Engineer: The target is a DUF4397 domain-containing protein from Pedobacter: MVTLKVTINGGIAPLPVKIYVDNLASTNDFRFTRDESFEEPLNLQPGKYSIMVGGKNPENGNTDVSLTGEFIDGPEPQSSFNRSTPVFSVLFFIEV

The starting design is a 63-residue minibinder: DEEKLLDLMRRFAQTMKKNYDSGDGLENLDPEVRDAYISIMESDSDEDFELLAKIATEVIREQ

This is the structural model for those sequences.
Amino acid sequence: MVTLKVTINGGIAPLPVKIYVDNLASTNDFRFTRDESFEEPLNLQPGKYSIMVGGKNPENGNTDVSLTGEFIDGPEPQSSFNRSTPVFSVLFFIEV
Amino acid sequence: DEEKLLDLMRRFAQTMKKNYDSGDGLENLDPEVRDAYISIMESDSDEDFELLAKIATEVIREQ
Repeated sequence: MVTLKVTINGGIAPLPVKIYVDNLASTNDFRFTRDESFEEPLNLQPGKYSIMVGGKNPENGNTDVSLTGEFIDGPEPQSSFNRSTPVFSVLFFIEV
Repeated sequence: DEEKLLDLMRRFAQTMKKNYDSGDGLENLDPEVRDAYISIMESDSDEDFELLAKIATEVIREQ
């Protein structure tokens, strides 16, 4: 079980958060968007993945992104990421 | 233009890569690249975000 948690701080996100999950060994991918902070269980078959999470921060805000669960390898970078920048973007590499 | 968008996506991916190596992150993002990213995030279609994700995967994994 892998859980993606996104916490939007400092206001309302001006744009939806976009998520793209890519199985690196196949064409089996999926995507979704969220309009607010969320916690999403991801039901991933064994394999290697990249997970990209992107968005735009509230003015003077920030976004925390964490990826937790049972991993054979990763996540790389670490499972928590916080930036007080106008936009945010993180790309995780994992093996489950 | 499609070639211009691809160039901006590659430049964004390079900035993401520096985010882990230098700590400068997205604070120093070229305004043209930032605006392209915002346009991708504003799109009703996820095609450009998917393409950006694949480009970033390629750039960051290549070392």

How does it sit?

Analyst: Its three helices and their loops lie against the target's strands. Helix 1 meets target Ser89 and Leu91, helix 2 reaches Val87 and Lys18, and helix 3 covers Tyr20, Met52 and Phe93. All structures and binding changes here come from a computational model, not from measurement.

Engineer: What does the first trial, Leu26Ile, do?

Analyst: Predicted binding is about the same. Both side chains rest against target Val87, Phe88 and Ser89, so this loop position seems to accept either hydrophobic shape.

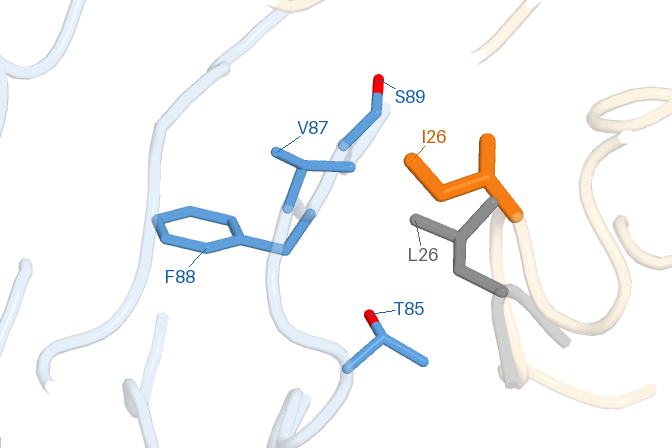
Leu26Ile beside target Val87, Phe88 and Ser89, with the old side chain gray, the new one orange and target residues blue. Each close-up shows one of several predicted models, with close polar atoms joined by dashes; the text counts only contacts that most of the models share.

Engineer: And Met16Gln, in helix 1?

Analyst: Predicted binding is essentially unchanged. Methionine touches target Met52, Ser89, Val90 and Leu91, whereas glutamine hydrogen-bonds to Ser89. That bond may offset the lost packing.

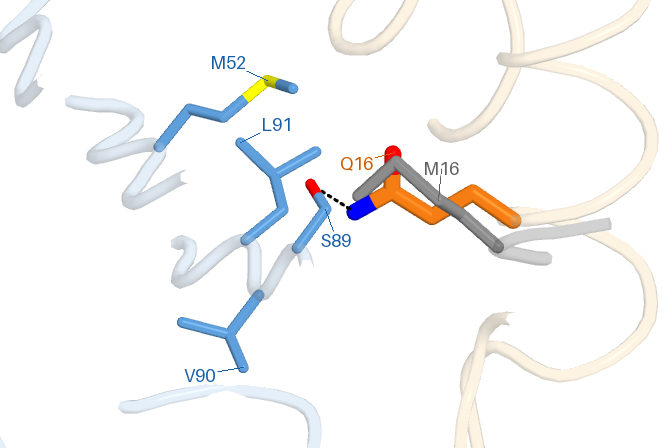
Met16Gln with target Met52, Ser89, Val90 and Leu91.

Engineer: What about Tyr20Arg, in the binder's first loop?

Analyst: This is expected to be a stronger binder, and it becomes the current lead. Tyrosine lies against target Pro77 and Phe81 and hydrogen-bonds to the Leu91 backbone. Arginine keeps that bond, adds one to the target's Glu76 backbone and leans on Phe93. Its long reach and hydrogen-bond donors probably suit those backbone oxygens.

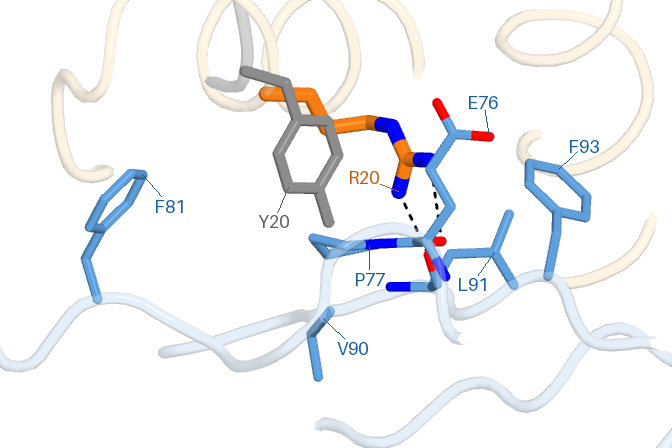
Tyr20Arg among target Glu76, Pro77, Phe81, Leu91 and Phe93.

Engineer: With that in place, what does Glu42Lys do?

Analyst: Predicted binding is stronger, so the current lead now carries both substitutions. Either residue at this helix 2 position touches only target Leu15, which leaves the gain unexplained locally. Elsewhere, binder Arg20 gains a salt bridge to target Glu76 and contact with Pro77, and binder Asp24 settles against target Arg83.

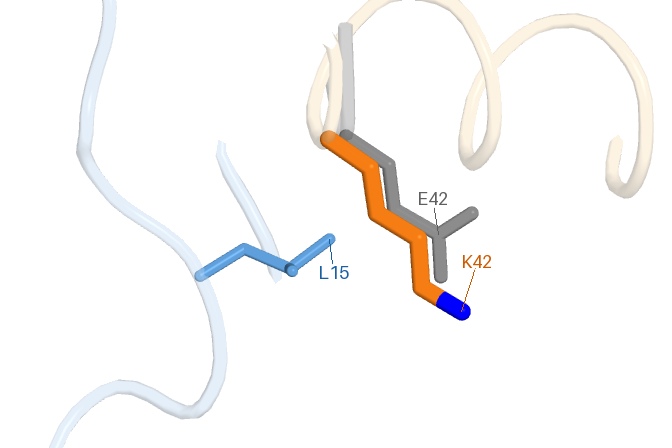
Glu42Lys next to target Leu15.

Engineer: How does Arg20Phe compare?

Analyst: It is computed to be unfavorable. The ring contacts target Glu76, Pro77, Leu91 and Phe93, but cannot form arginine's hydrogen bonds or salt bridge. Packing alone apparently doesn't replace them.

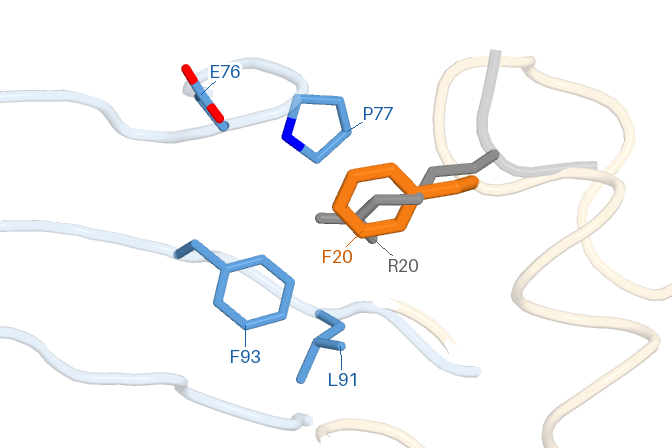
Arg20Phe with target Glu76, Pro77, Leu91 and Phe93.

Engineer: What happens with Glu50Lys, in helix 3?

Analyst: Predicted binding holds steady. Glutamate pairs with target Arg31 but sits near the like-charged target Asp29. Lysine reverses that arrangement, still touching target Tyr20 though no longer hydrogen-bonding to it. With both charges nearby, the effects plausibly cancel.

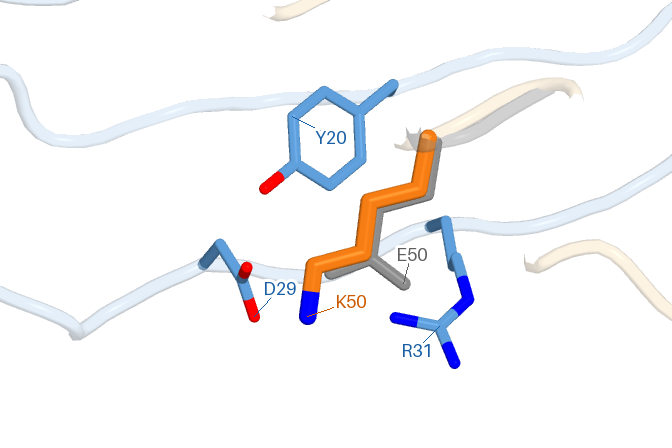
Glu50Lys near target Tyr20, Asp29 and Arg31.

Engineer: And Met41Leu, in helix 2?

Analyst: It is computed to be neutral. Methionine lies against target Lys18 and Gly54. Leucine touches Leu15, Lys18 and Gly55, and its backbone hydrogen-bonds to Lys18. A similarly sized hydrophobic residue seems to serve equally well.

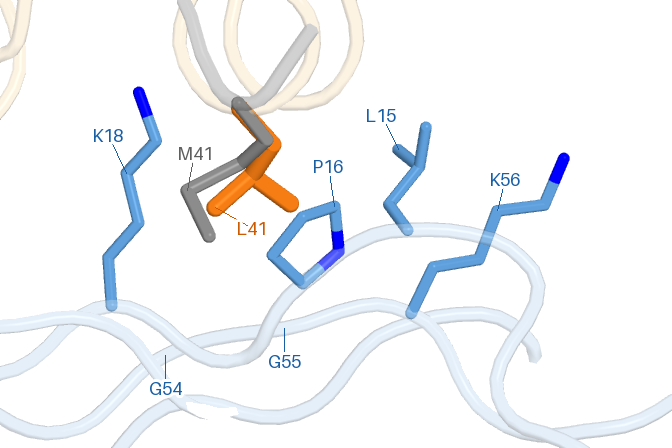
Met41Leu with target Leu15, Lys18, Gly54 and Gly55.

Engineer: What about Arg34Lys, in the same helix?

Analyst: The predictions show no real change in binding. Both long, positive side chains rest on target Val87, and no other contact shifts.

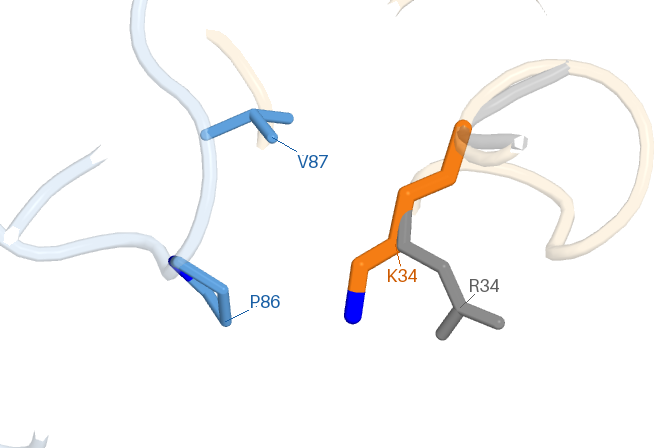
Arg34Lys beside target Pro86 and Val87.

Engineer: What does Tyr37Asn do?

Analyst: The result is expected to be a weaker binder. From helix 2, tyrosine hydrogen-bonds to the backbone of target Gly55 and Phe88 while lying against Val87. Asparagine only grazes Val87 and is probably too short to reach those backbone groups.

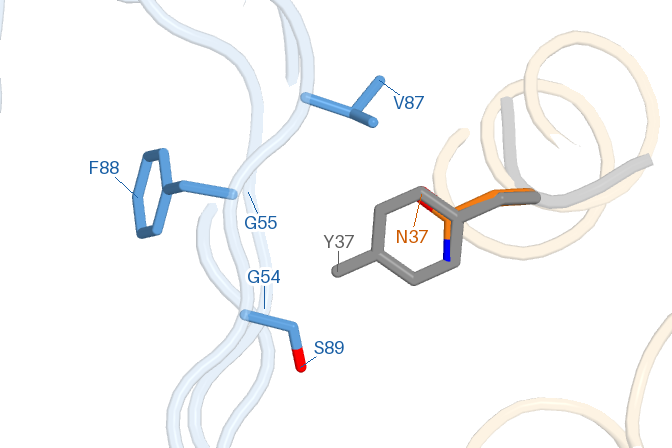
Tyr37Asn with target Gly55, Val87 and Phe88.

Engineer: And Leu52Trp, in the binder's helix 3?

Analyst: Predicted binding is much weaker. Leucine sits against target Met52, while tryptophan, despite its size, hardly reaches it. Binder Arg20, Asp24 and Thr57 also lose contacts. The bulky ring may fit poorly and disturb how the helices sit.

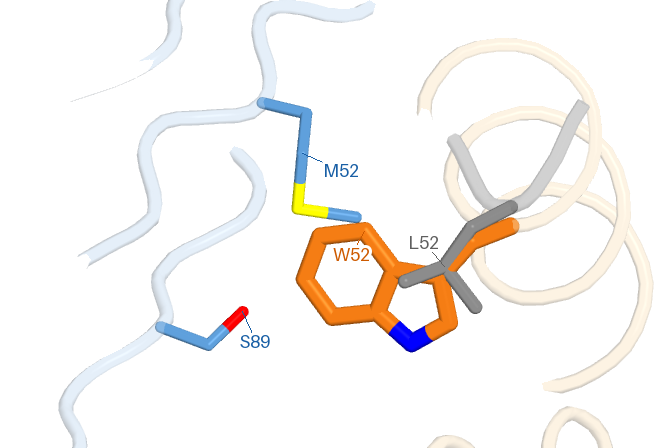
Leu52Trp near target Met52 and Ser89.

Engineer: How about Leu29Ser, in the binder's first loop?

Analyst: This is computed to be strongly unfavorable. Leucine only brushes target Val87 and serine makes no lasting contact, so direct contacts hardly explain it. Binder Arg20 loses its salt bridge, and Asp24 its packing against target Arg83 and Thr85. Leucine may support the loop from within the binder.

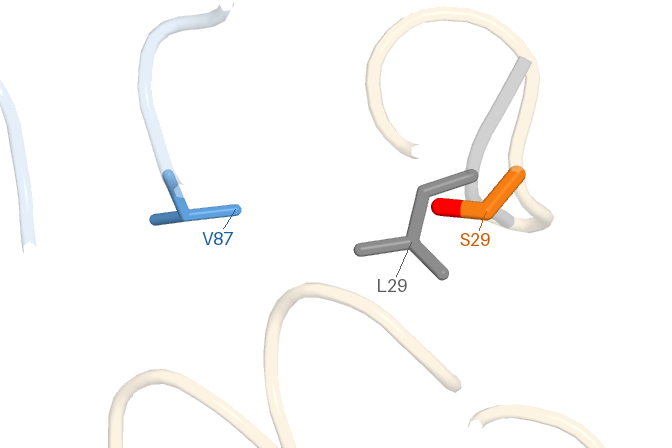
Leu29Ser near target Val87.

Engineer: What comes of Gly23Glu, in that loop?

Analyst: Predicted binding stays about level. Glycine makes marginal contact with target Arg83. Glutamate hydrogen-bonds to it through its own backbone, but its charge forms no salt bridge, and binder Asp24 loses contact with that arginine.

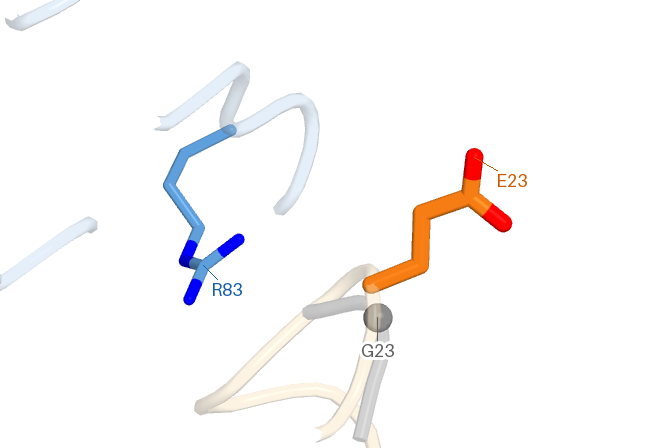
Gly23Glu beside target Arg83.

Engineer: And Arg20Ile?

Analyst: It is expected to be a weaker binder than the current lead. Isoleucine touches only target Pro77, giving up the bonds to Glu76 and Leu91 and the contact with Phe93. As with phenylalanine, the missing polar end is a likely cause.

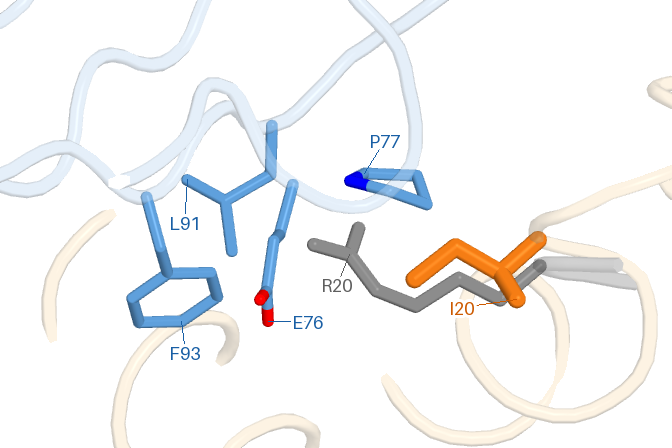
Arg20Ile with target Glu76, Pro77, Leu91 and Phe93.

Engineer: What about Ser43Met, in the loop after helix 2?

Analyst: The substitution is computed to be neutral. Both residues hydrogen-bond to target Lys18 through their backbone, which presumably makes the side chain less important.

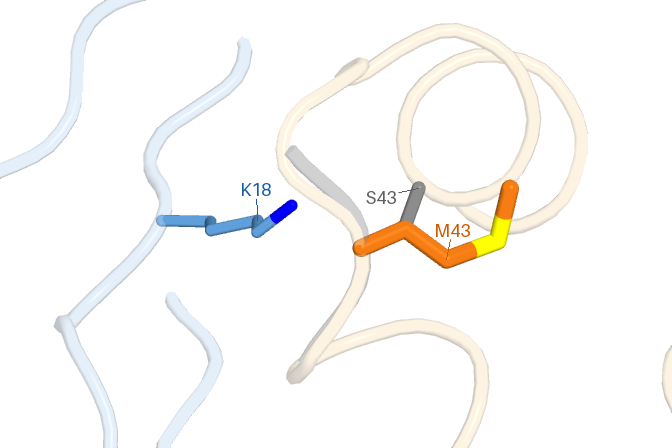
Ser43Met next to target Lys18.

Engineer: How does Met41Trp fare?

Analyst: Predicted binding is weaker. Tryptophan keeps methionine's contacts with target Lys18 and Gly54, adds Leu15, Pro16 and Gly55, and hydrogen-bonds to the Pro16 backbone. However, binder Ser43 loses its bond to target Lys18, and binder Asp24 loses packing. Since leucine is tolerated, the larger ring may displace contacts worth more than it adds.

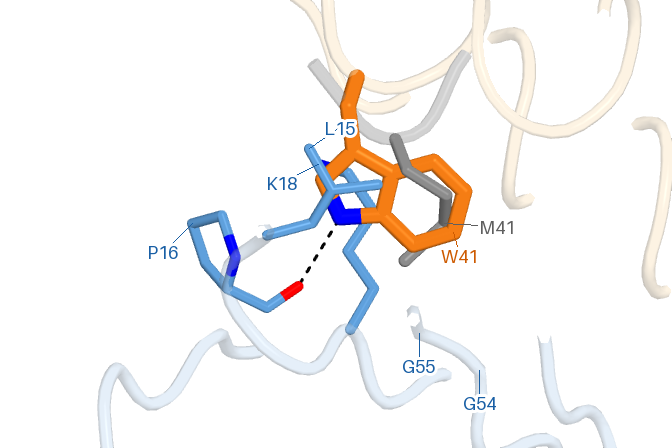
Met41Trp among target Leu15, Pro16, Lys18, Gly54 and Gly55.

Engineer: And Ile40Leu, in helix 2?

Analyst: That is computed to be unfavorable. Both make the same backbone hydrogen bond to target Lys18, so the local contact offers no explanation. Binder Arg20 and Asp24 lose contacts farther away, perhaps through altered packing inside the binder.

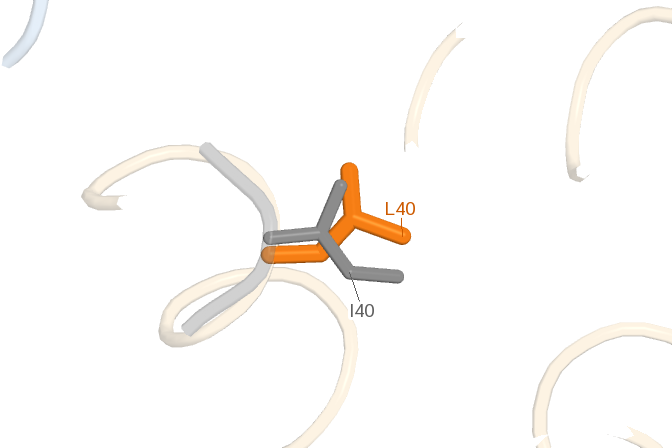
Ile40Leu, with no target residue close enough to be drawn.

Engineer: What does Tyr37His do?

Analyst: It is expected to be a much weaker binder. Histidine keeps the contact with target Val87 and hydrogen-bonds to Ser89, but loses tyrosine's bonds to the Gly55 and Phe88 backbone. Binder Asp24 also lets go of target Arg83 and Ser84. Together with asparagine, this suggests that tyrosine's reach and hydroxyl matter.

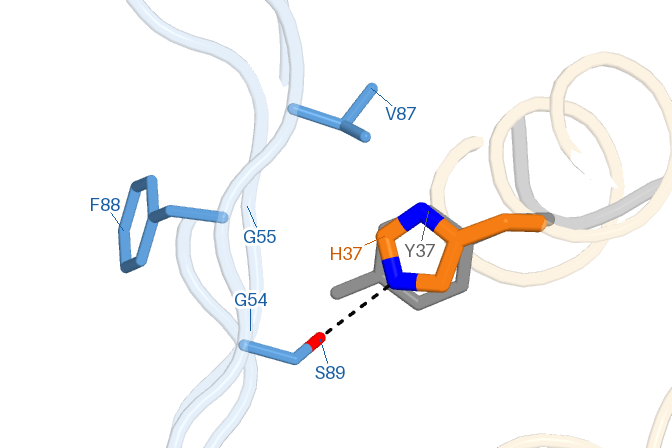
Tyr37His with target Gly55, Val87, Phe88 and Ser89.

Engineer: Which design is best overall?

Analyst: The one carrying Tyr20Arg and Glu42Lys. It has a confidently modelled interface and is expected to be a stronger binder than the starting design.

Its sequence is: DEEKLLDLMRRFAQTMKKNRDSGDGLENLDPEVRDAYISIMKSDSDEDFELLAKIATEVIREQ

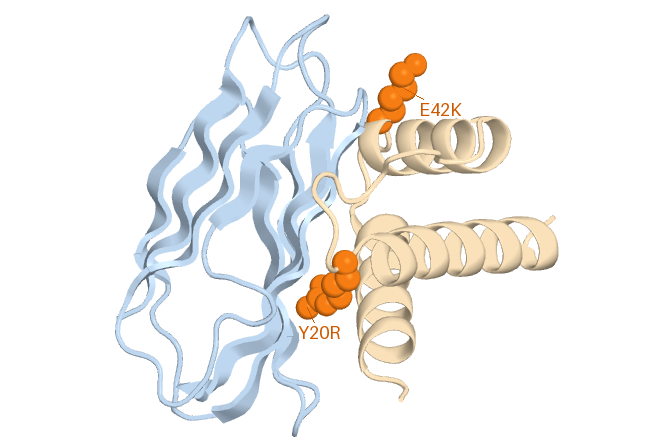
The final complex, with the target pale blue, the binder pale orange and the Tyr20Arg and Glu42Lys side chains as orange spheres.

Engineer: So what does this target want from a binder?

Analyst: The predictions favor side chains that hydrogen-bond to its exposed backbone: binder Arg20 reaching target Glu76 and Leu91, and binder Tyr37 reaching target Gly55 and Phe88. They also favor lysine over glutamate at binder position 42, for unclear reasons.

Moderately sized hydrophobic residues suit binder positions 26, 41 and 52, facing target Val87, Lys18 and Met52 respectively. Binder Phe49, Ala53, Thr57 and Ile60 cover the strand surface from target Tyr20 to Phe93, though no trial varies them. Binder positions 16, 23, 34, 43 and 50 tolerate the substitutions tried.

The predictions argue against purely hydrophobic residues at binder position 20, shorter polar ones at 37 and tryptophan at 41 or 52. They also favor keeping binder Leu29 and Ile40, even though those side chains have little contact with the target.